A nanobody against a DUF4176 protein

An arginine sat in a loop of the target, a DUF4176 domain-containing protein from Eubacteriales, offering a binder both a long, positively charged side chain and a stretch of backbone. A nanobody modelled against this site was mutated in steps, each mutant being made from, and compared with, the best design so far, called the parent. Every structure here, and every gain, loss or tie, was estimated by computation rather than measured.

Target sequence: MVAIKELLPIGSVILLERAVKPLMIYGVRQTNESDGKEYDYIGVLYPEGNVGANAQFLFQHEDIREVIFRGYEDESRAAFLERLEEFYDKKE

Starting nanobody: EVQLVESGGGLVQPGGSLRLSCAASGFTFSDYNMSWVRQAPGKGLEWVSYILNNGDVINYADSVKGRFTISRDNSKNTLYLQMNSLRAEDTASYYCARINSTTGMLDVWGQGTLVTVSS

Backbone model:
């Protein structure tokens, strides 16, 4: 898993290794209940979006081949990342 | 053992038609989204179409829209690609690909079936 400060912003559009359709990131640090594993991102097919549960995917930062578009960043996002770092520091 | 086997390729003249089939075995076919992808000689992979596990078609590549139709029969564990109005640019190896249900990456594909469109 990637460091919290290195997470891509939501709204980023990326292409994974071994994939031919891009995804748009809409969440970070998501747990897959089926395998209990935590993933860096959850994304949807681009450009179609969230057309249902079977069009949503969980993946790690290391599986990204290309960042096509980096999402919007501002102070509220920076504050969110600080809260997220605090959450994981307390878990330890 | 997870297996995908493509068939139905061959030599066809421009304007012709072919129907590709993909037989799936070793996994629950109806749980997986599927895609047709193709690779022209000396080029990278190009997606052709993407179909959800329930049979809903998501989209087609612009280059094939209106000419190609993806479908599946979950009772027969088979994926299909009907290709009409074939052009020289459609010459490629065509692969049936399984989409990993967690990551959305291609995790299984077959040996491919060659389609050659030549006058």
């Amino acid at each position: 898993m990637v460091a919290i400060k290195e997470l891509l912003p939501i709204g980023s559009v990326i292409l994974l290794e071994r994939a031919v359709k891009p995804l748009m990131i809409y969440g970070v640090r998501q747990t897959n209940e089926s395998d209990g594993k935590e993933y860096d991102y959850i994304g949807v097919l681009y450009p179609e979006g969230n057309v249902g549960a079977n069009a949503q995917f969980l993946f790690q930062h290391e599986d990204i081949r290309e960042v096509i578009f980096r999402g919007y960043e501002d102070e509220s996002r920076a504050a969110f990342l600080e809260r997220l770092e605090e959450f994981y520091d307390k878990k330890e | 053992e997870v297996q995908l086997v493509e068939s139905g390729g061959g030599l066809v003249q421009p304007g012709g038609s072919l129907r590709l089939s993909c037989a799936a075995s070793g996994f629950t076919f109806s749980d997986y989204n599927m895609s047709w992808v193709r690779q022209a000689p000396g080029k990278g992979l190009e997606w052709v179409s993407y179909i959800l596990n329930n049979g809903d078609v998501i989209n087609y590549a612009d280059s094939v829209k209106g000419r190609f139709t993806i479908s599946r029969d979950n009772s027969k564990n088979t994926l299909y690609l009907q290709m009409n109005s074939l052009r020289a640019e459609d010459t490629a190896s065509y692969y049936c690909a399984r989409i990993n249900s967690t990551t959305g990456m291609l995790d299984v594909w077959g040996q491919g079936t060659l389609v050659t469109v030549s006058s």

Numbering runs sequentially along each chain, not by an antibody scheme, and all mutations were in the nanobody. At the start, its third binding loop, CDR3, reached the target's Arg18 loop and the strand carrying Phe57 and Leu58. CDR1 and CDR2 met target Asn54, CDR2 also met Glu48, and framework Trp47 lay against target Val20 and Lys21.

The CDR3 mutant p.Met105Asp/p.Leu106Val ranked higher than the starting design and became the parent. Met105 had rested against target Leu16, Glu17 and Asp63; Asp105 lay against Leu16 and Arg18 and hydrogen-bonded to the backbone of Arg18 and Ala19. A short carboxylate suits a loop's backbone amides, which may have outweighed the loss of Leu106's packing and backbone bond with Arg18. Framework Val37 also gained contact with target Val20.

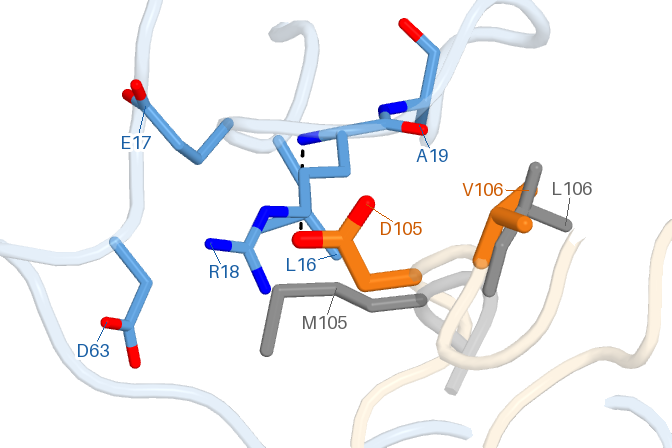
p.Met105Asp/p.Leu106Val near target Leu16, Arg18 and Ala19, with old side chains gray, new ones orange and target residues blue. These views use one predicted model apiece and draw its polar contacts as dashes; the text counts only contacts that most of the models share.

With p.Asn33Gln/p.Tyr50Ser, the nanobody was far less likely to bind, by the model. In CDR1, Asn33 had bonded to the backbone of target Asn54, while Tyr50 in CDR2 had covered target Lys21 and Leu45. No reliable complex emerged, but a longer amide could overshoot its partner, and serine could hardly fill the space of a ring.

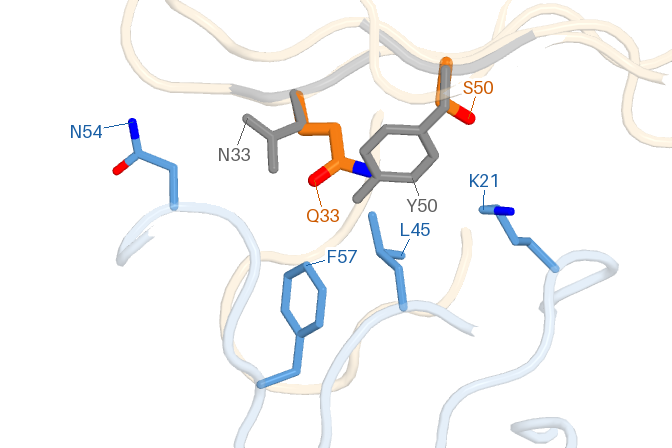
p.Asn33Gln/p.Tyr50Ser laid onto the parent's pose, with target Lys21, Leu45 and Asn54.

The mutant p.Thr102Gly/p.Thr103Arg ranked about level with the parent, which was retained. In CDR3, Gly102 lost threonine's packing against target Tyr39 but kept the backbone bond to Leu58, which needs no side chain. Arg103 replaced a loosely engaged threonine and put positive charge near target Arg18. Nanobody Asp105 traded its hydrogen bonds for packing against target Ala19. The contacts did not explain why all this cost so little.

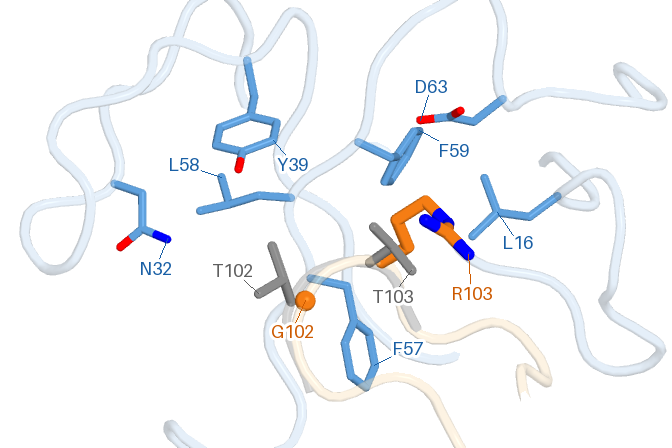
p.Thr102Gly/p.Thr103Arg beside target Tyr39, Phe57 and Leu58.

The calculation strongly disfavored p.Asn53Thr/p.Asn59Lys/p.Ile99Leu. In CDR2, Asn53 and Asn59 had hydrogen-bonded to target Asn54 and Glu48 respectively, and Ile99 in CDR3 had leaned on target Phe57. Lysine might seem a natural partner for glutamate, yet this mutant could not be placed with confidence, and any of its mutations could have been responsible.

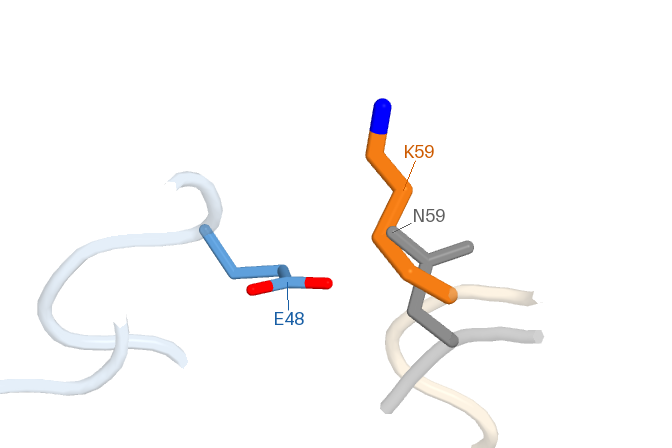
p.Asn59Lys with target Glu48.

A much poorer predicted binder came from p.Asn100Tyr/p.Thr103Ala. Both original CDR3 residues had only grazed the target, Asn100 at Phe57 and Thr103 across a hydrophobic patch including Leu16 and Phe59. Such light contacts did not account for the uncertain pose that resulted; altered loop shape was one possibility.

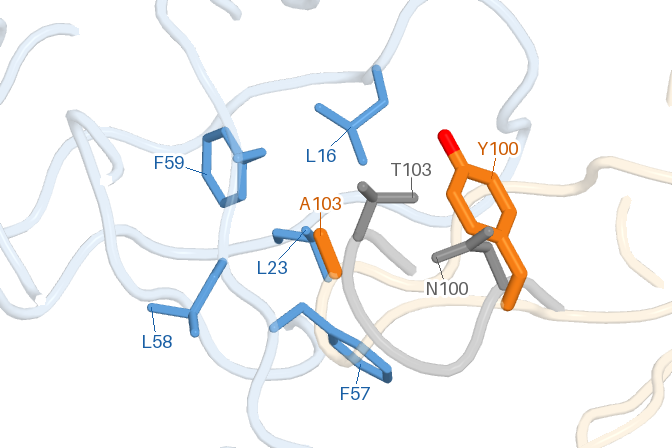
p.Asn100Tyr/p.Thr103Ala superimposed on the parent's pose, with target Leu16, Phe57 and Phe59.

In CDR2, p.Ile58Trp/p.Asn59Asp was far inferior by the score. Ile58 had fitted against target Leu45, Glu48 and Val51, beside the bond from Asn59 to Glu48. The model found no convincing arrangement. Tryptophan may have been too bulky, and aspartate would have faced another negative charge.

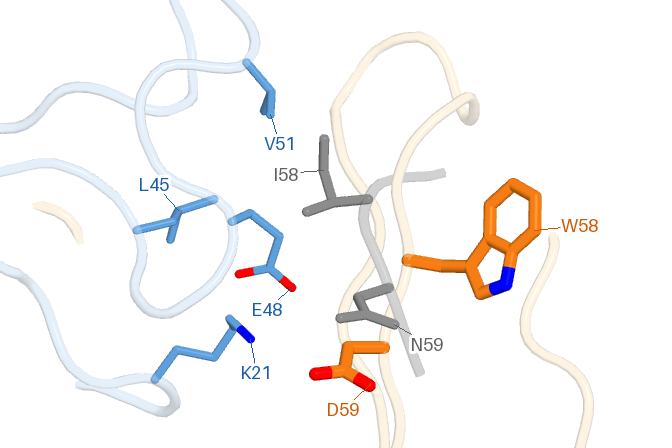
p.Ile58Trp/p.Asn59Asp near target Leu45, Glu48 and Val51.

Also in CDR2, p.Tyr50Leu/p.Leu52Ile ranked far lower. Leu52 had merely brushed target Asn54 and Ala55, whereas Tyr50 had offered a broad face to target Lys21 and Leu45. Both mutants lacking this tyrosine had no dependable pose, suggesting that the ring mattered, although neither changed it alone.

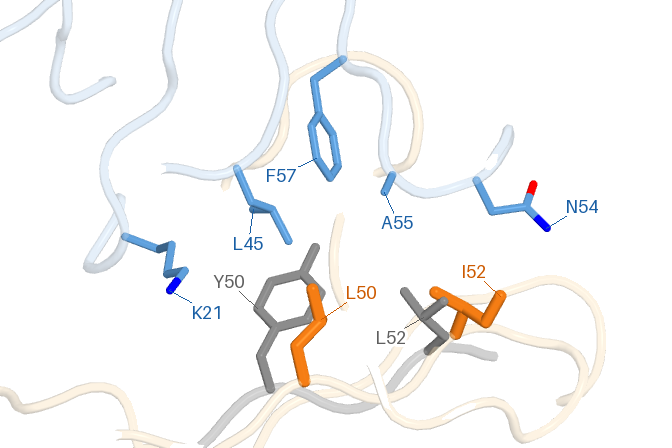
p.Tyr50Leu/p.Leu52Ile with target Lys21, Leu45, Asn54 and Ala55.

By the model, p.Ile58Met/p.Thr102Asn/p.Thr103Tyr was much less likely to bind. It replaced Ile58 at target Leu45 and Val51, Thr102 at target Tyr39, and the lightly engaged Thr103. All were beta-branched residues, which restrict backbone motion, so shape as well as packing may have suffered. The new contacts were too uncertain to read.

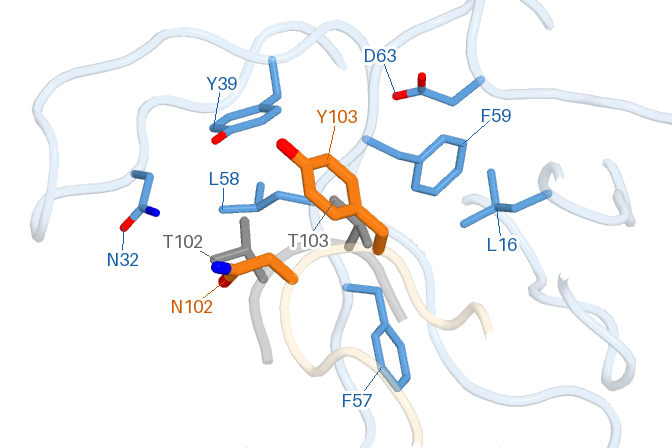
p.Thr102Asn/p.Thr103Tyr beside target Tyr39, Leu58 and Phe59.

The calculation favored p.Leu52Ile/p.Asp105Glu/p.Val106Phe, which became the parent. Where Val106 had scarcely reached target Arg18, Phe106 made a backbone bond with it and spread over Ala19, Val20 and Lys21. Ile52 settled against target Asn54, and nanobody Asp107 gained a backbone hydrogen bond to Arg18. Glu105 kept its packing but lost aspartate's bonds and approached the like charge of target Asp63. The aromatic ring plausibly paid for those drawbacks, though it was not tested separately.

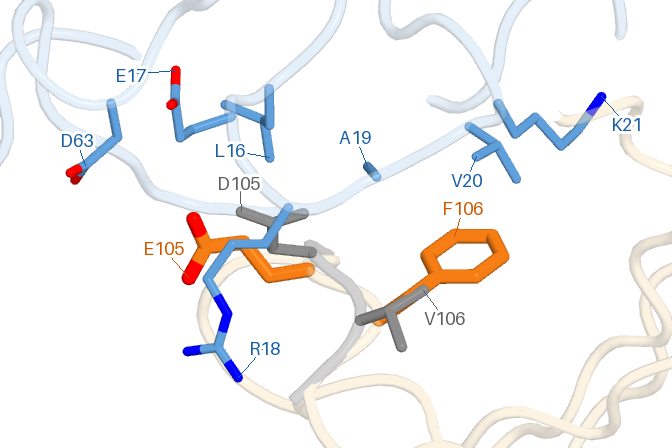
p.Asp105Glu/p.Val106Phe with target Leu16 through Lys21 and Asp63.

Against this parent, p.Asn59Asp/p.Asp107Trp was a far poorer predicted binder. Aspartate again replaced the neutral partner of target Glu48, inviting repulsion. In CDR3, Asp107 had bonded to target Arg18, and tryptophan added bulk while removing a negative charge near that arginine. Without a trustworthy pose, both explanations remained inferences.

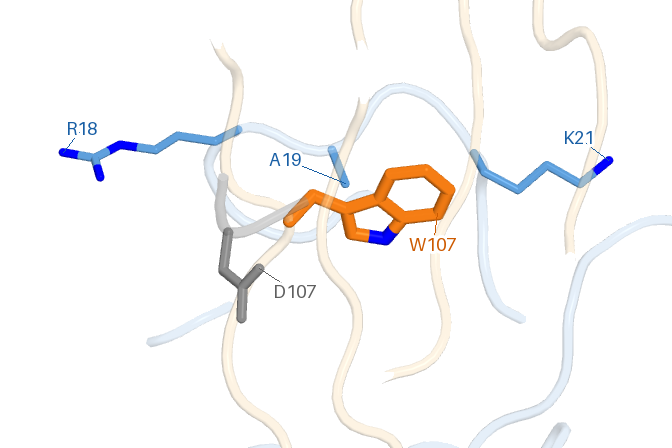
p.Asp107Trp near target Arg18, Ala19 and Lys21.

The mutant p.Asn59Lys/p.Thr103Trp ranked far below the parent. It gave up the amide that had bonded to target Glu48 and put a large ring where threonine had skimmed the target's Phe57 strand, leaving the docking unresolved. Both charges at position 59 had now accompanied large losses, hinting that asparagine's geometry counted for more than charge.

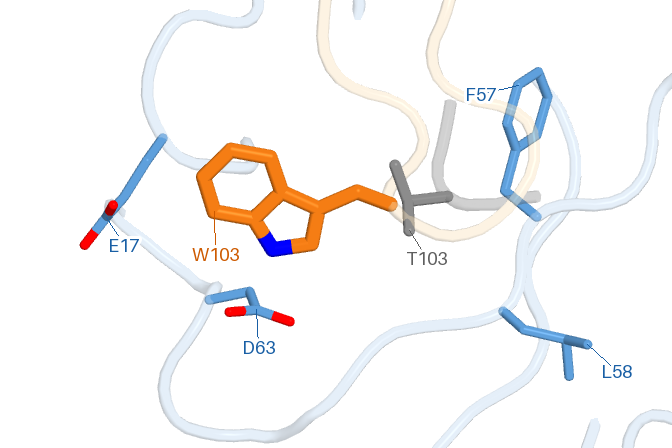
p.Thr103Trp with target Glu17, Phe57, Leu58 and Asp63.

By the score, p.Asn100His/p.Thr103Leu was greatly inferior. Asn100 and Thr103 had made only glancing contact around target Phe57. Leucine might have been expected to suit that hydrophobic surface, but no firm pose was obtained, and the old contacts offered no clear explanation.

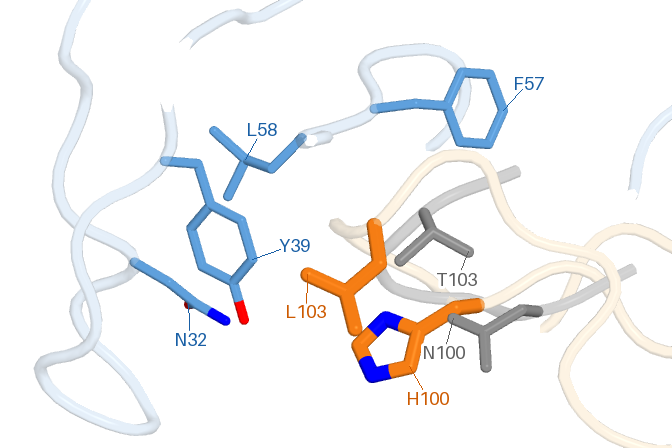
p.Asn100His/p.Thr103Leu beside target Tyr39, Phe57 and Leu58.

The mutant p.Asn100Asp/p.Glu105Asp was a better predicted binder and was carried forward. Shortening residue 105 restored the bonds to the backbone of target Arg18 and Ala19 and ended the close approach to Asp63, a plausible source of the gain. Asp100, like asparagine, hardly met target Phe57, though its charge may have contributed. Nanobody Thr103 and Trp109 gained packing against target Phe59 and Val20 respectively, while Phe106 lost its backbone bond.

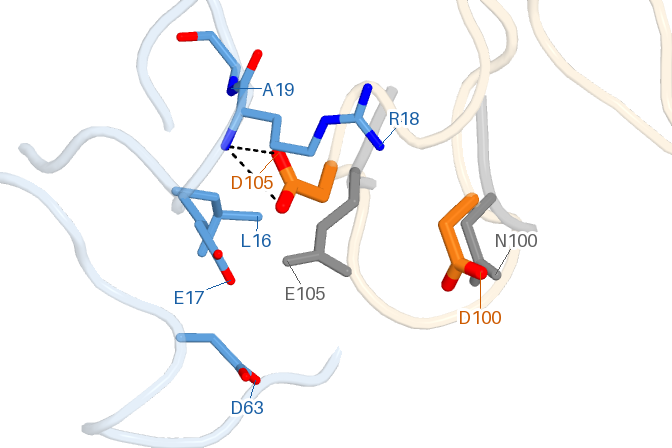
p.Asn100Asp/p.Glu105Asp with target Arg18, Ala19 and Asp63.

Binding became far less likely, by the model, with p.Thr102Phe/p.Asp105Thr. Thr102 had fitted against target Tyr39 while bonding to the Leu58 backbone, and phenylalanine may have crowded that pairing. Thr105 lacked the carboxylate suited to the target's Arg18 loop. Neither new residue could be located reliably.

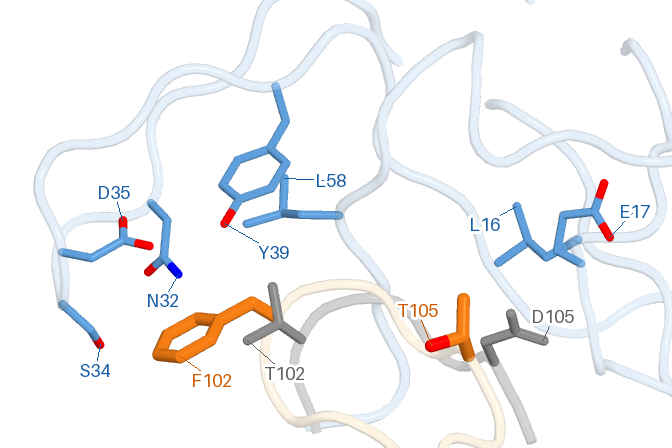
p.Thr102Phe/p.Asp105Thr near target Leu16, Tyr39 and Leu58.

The calculation heavily disfavored p.Ile52Leu/p.Asp100Ser/p.Asp105Lys. Lys105 formed a salt bridge with target Asp63 but abandoned the backbone of Arg18 and Ala19. Leu52 lost isoleucine's packing against target Asn54, Ser100 stayed marginal, and the nanobody's Thr103 and Trp109 contacts lapsed. The new ion pair apparently did not make up for these losses.

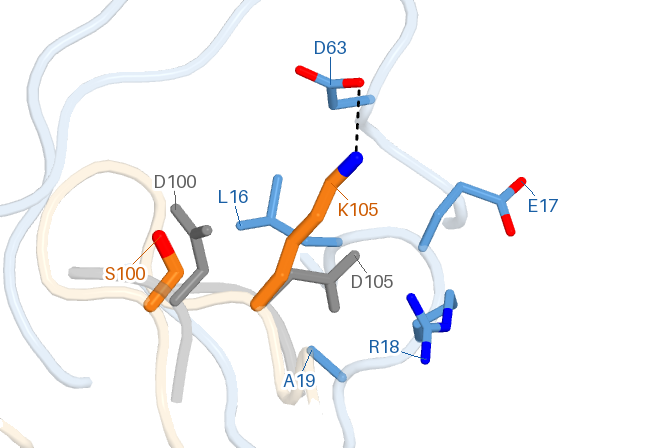
p.Asp100Ser/p.Asp105Lys with target Leu16, Arg18 and Asp63.

The pair p.Asn33His/p.Phe106Ala ranked much lower. Histidine may have been unable to copy Asn33's bond to the backbone of target Asn54, and alanine removed the ring that had covered target Ala19, Val20 and Lys21. No credible complex remained to show which mattered more.

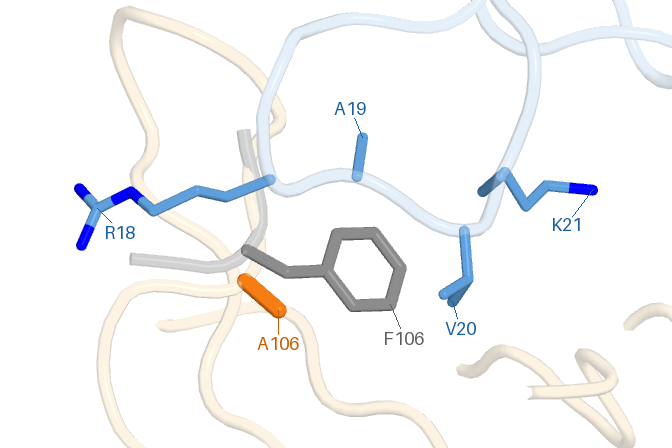
p.Phe106Ala beside target Arg18, Ala19, Val20 and Lys21.

In CDR3, p.Gly104Phe/p.Asp105Pro made a far poorer predicted binder. Gly104 had lain lightly near target Leu16 and Phe57, next to Asp105 and its bonds to the Arg18 loop. Proline's side chain cannot make those bonds, and both mutations restrict the backbone, perhaps explaining why the model settled on no clear pose.

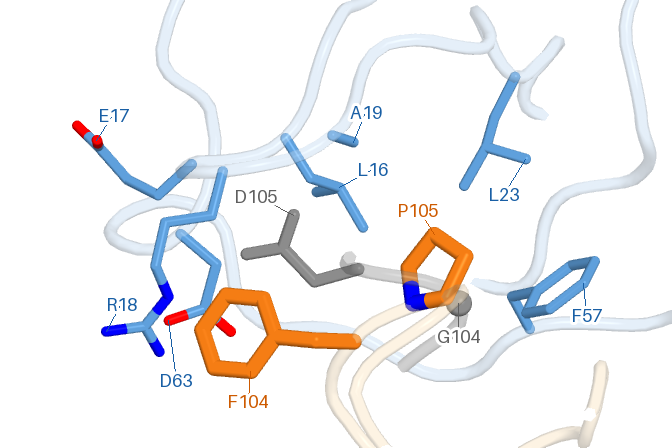
p.Gly104Phe/p.Asp105Pro with target Leu16, Arg18 and Phe57.

The mutant p.Ile52Leu/p.Phe106Tyr was superior by the score and became the parent. Tyr106 covered target Arg18, Ala19 and Val20, shifting away from Lys21, and nanobody Asp105 gained packing against target Glu17. Leu52 only brushed target Asn54 and Ala55, and the packing by nanobody Thr103 and Trp109 was lost. A ring with a polar tip suits an arginine neighbor, which may explain the gain, although the two mutations were not separated.

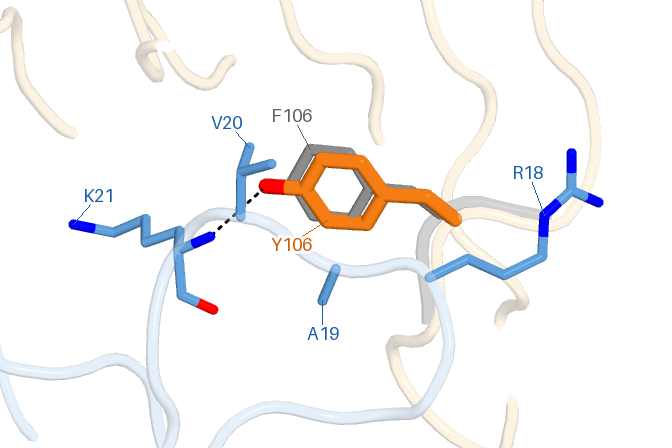
p.Phe106Tyr near target Arg18, Ala19, Val20 and Lys21.

The mutant p.Gly104Phe/p.Asp105Lys was far inferior by the score. Unlike glycine, Phe104 pressed against target Leu16, Lys21, Leu23, Leu45 and Phe57, and Lys105 again paired with target Asp63. However, Asp105's bonds to the target loop disappeared, as did the contacts of nanobody Ile99 with Phe57, Thr102 with Tyr39 and Asp107 with Arg18. The added contacts seemed to come at the price of displacing neighboring parts of CDR3.

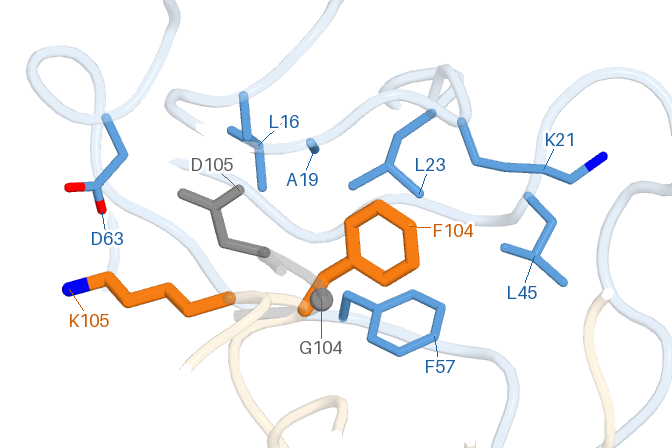
p.Gly104Phe/p.Asp105Lys with target Leu16, Leu23, Phe57 and Asp63.

The best design overall was the one produced by p.Ile52Leu/p.Phe106Tyr. It differed from the start by p.Asn100Asp/p.Met105Asp/p.Leu106Tyr, ranked far higher, and had a confidently predicted interface.

Final nanobody: EVQLVESGGGLVQPGGSLRLSCAASGFTFSDYNMSWVRQAPGKGLEWVSYILNNGDVINYADSVKGRFTISRDNSKNTLYLQMNSLRAEDTASYYCARIDSTTGDYDVWGQGTLVTVSS

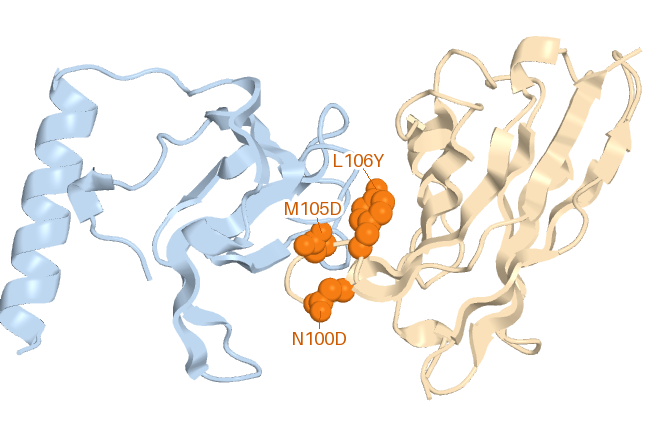
The whole final complex, with the target pale blue, the nanobody pale orange and side chains that differ from the start as orange spheres.

The predictions favored a binder whose CDR3 fitted closely to the target's Arg18 loop: aspartate at 105 to bond with the backbone from Glu17 to Ala19, an aromatic residue at 106, tyrosine in the best design, and Asp107 retained beside them. Elsewhere, the favored designs kept Ile99 against target Phe57, Thr102 at target Tyr39 and Leu58, and Tyr50 and Ile58 around target Leu45. Neutral amides at nanobody positions 33 and 53 met target Asn54, another at 59 met Glu48, and the hydrophobic framework residues Val37, Leu45 and Trp47 gathered around target Val20.

The predictions argued against lysine, threonine or proline at nanobody position 105, either charge at 59, loss of the rings at 50 and 106, and new rings at 58, 100 or 102 through 104. Because the mutations always came in combination, these preferences were inferred from patterns. Broadly, predicted binding depended more on fitting the target's loop than on adding bulk or a salt bridge.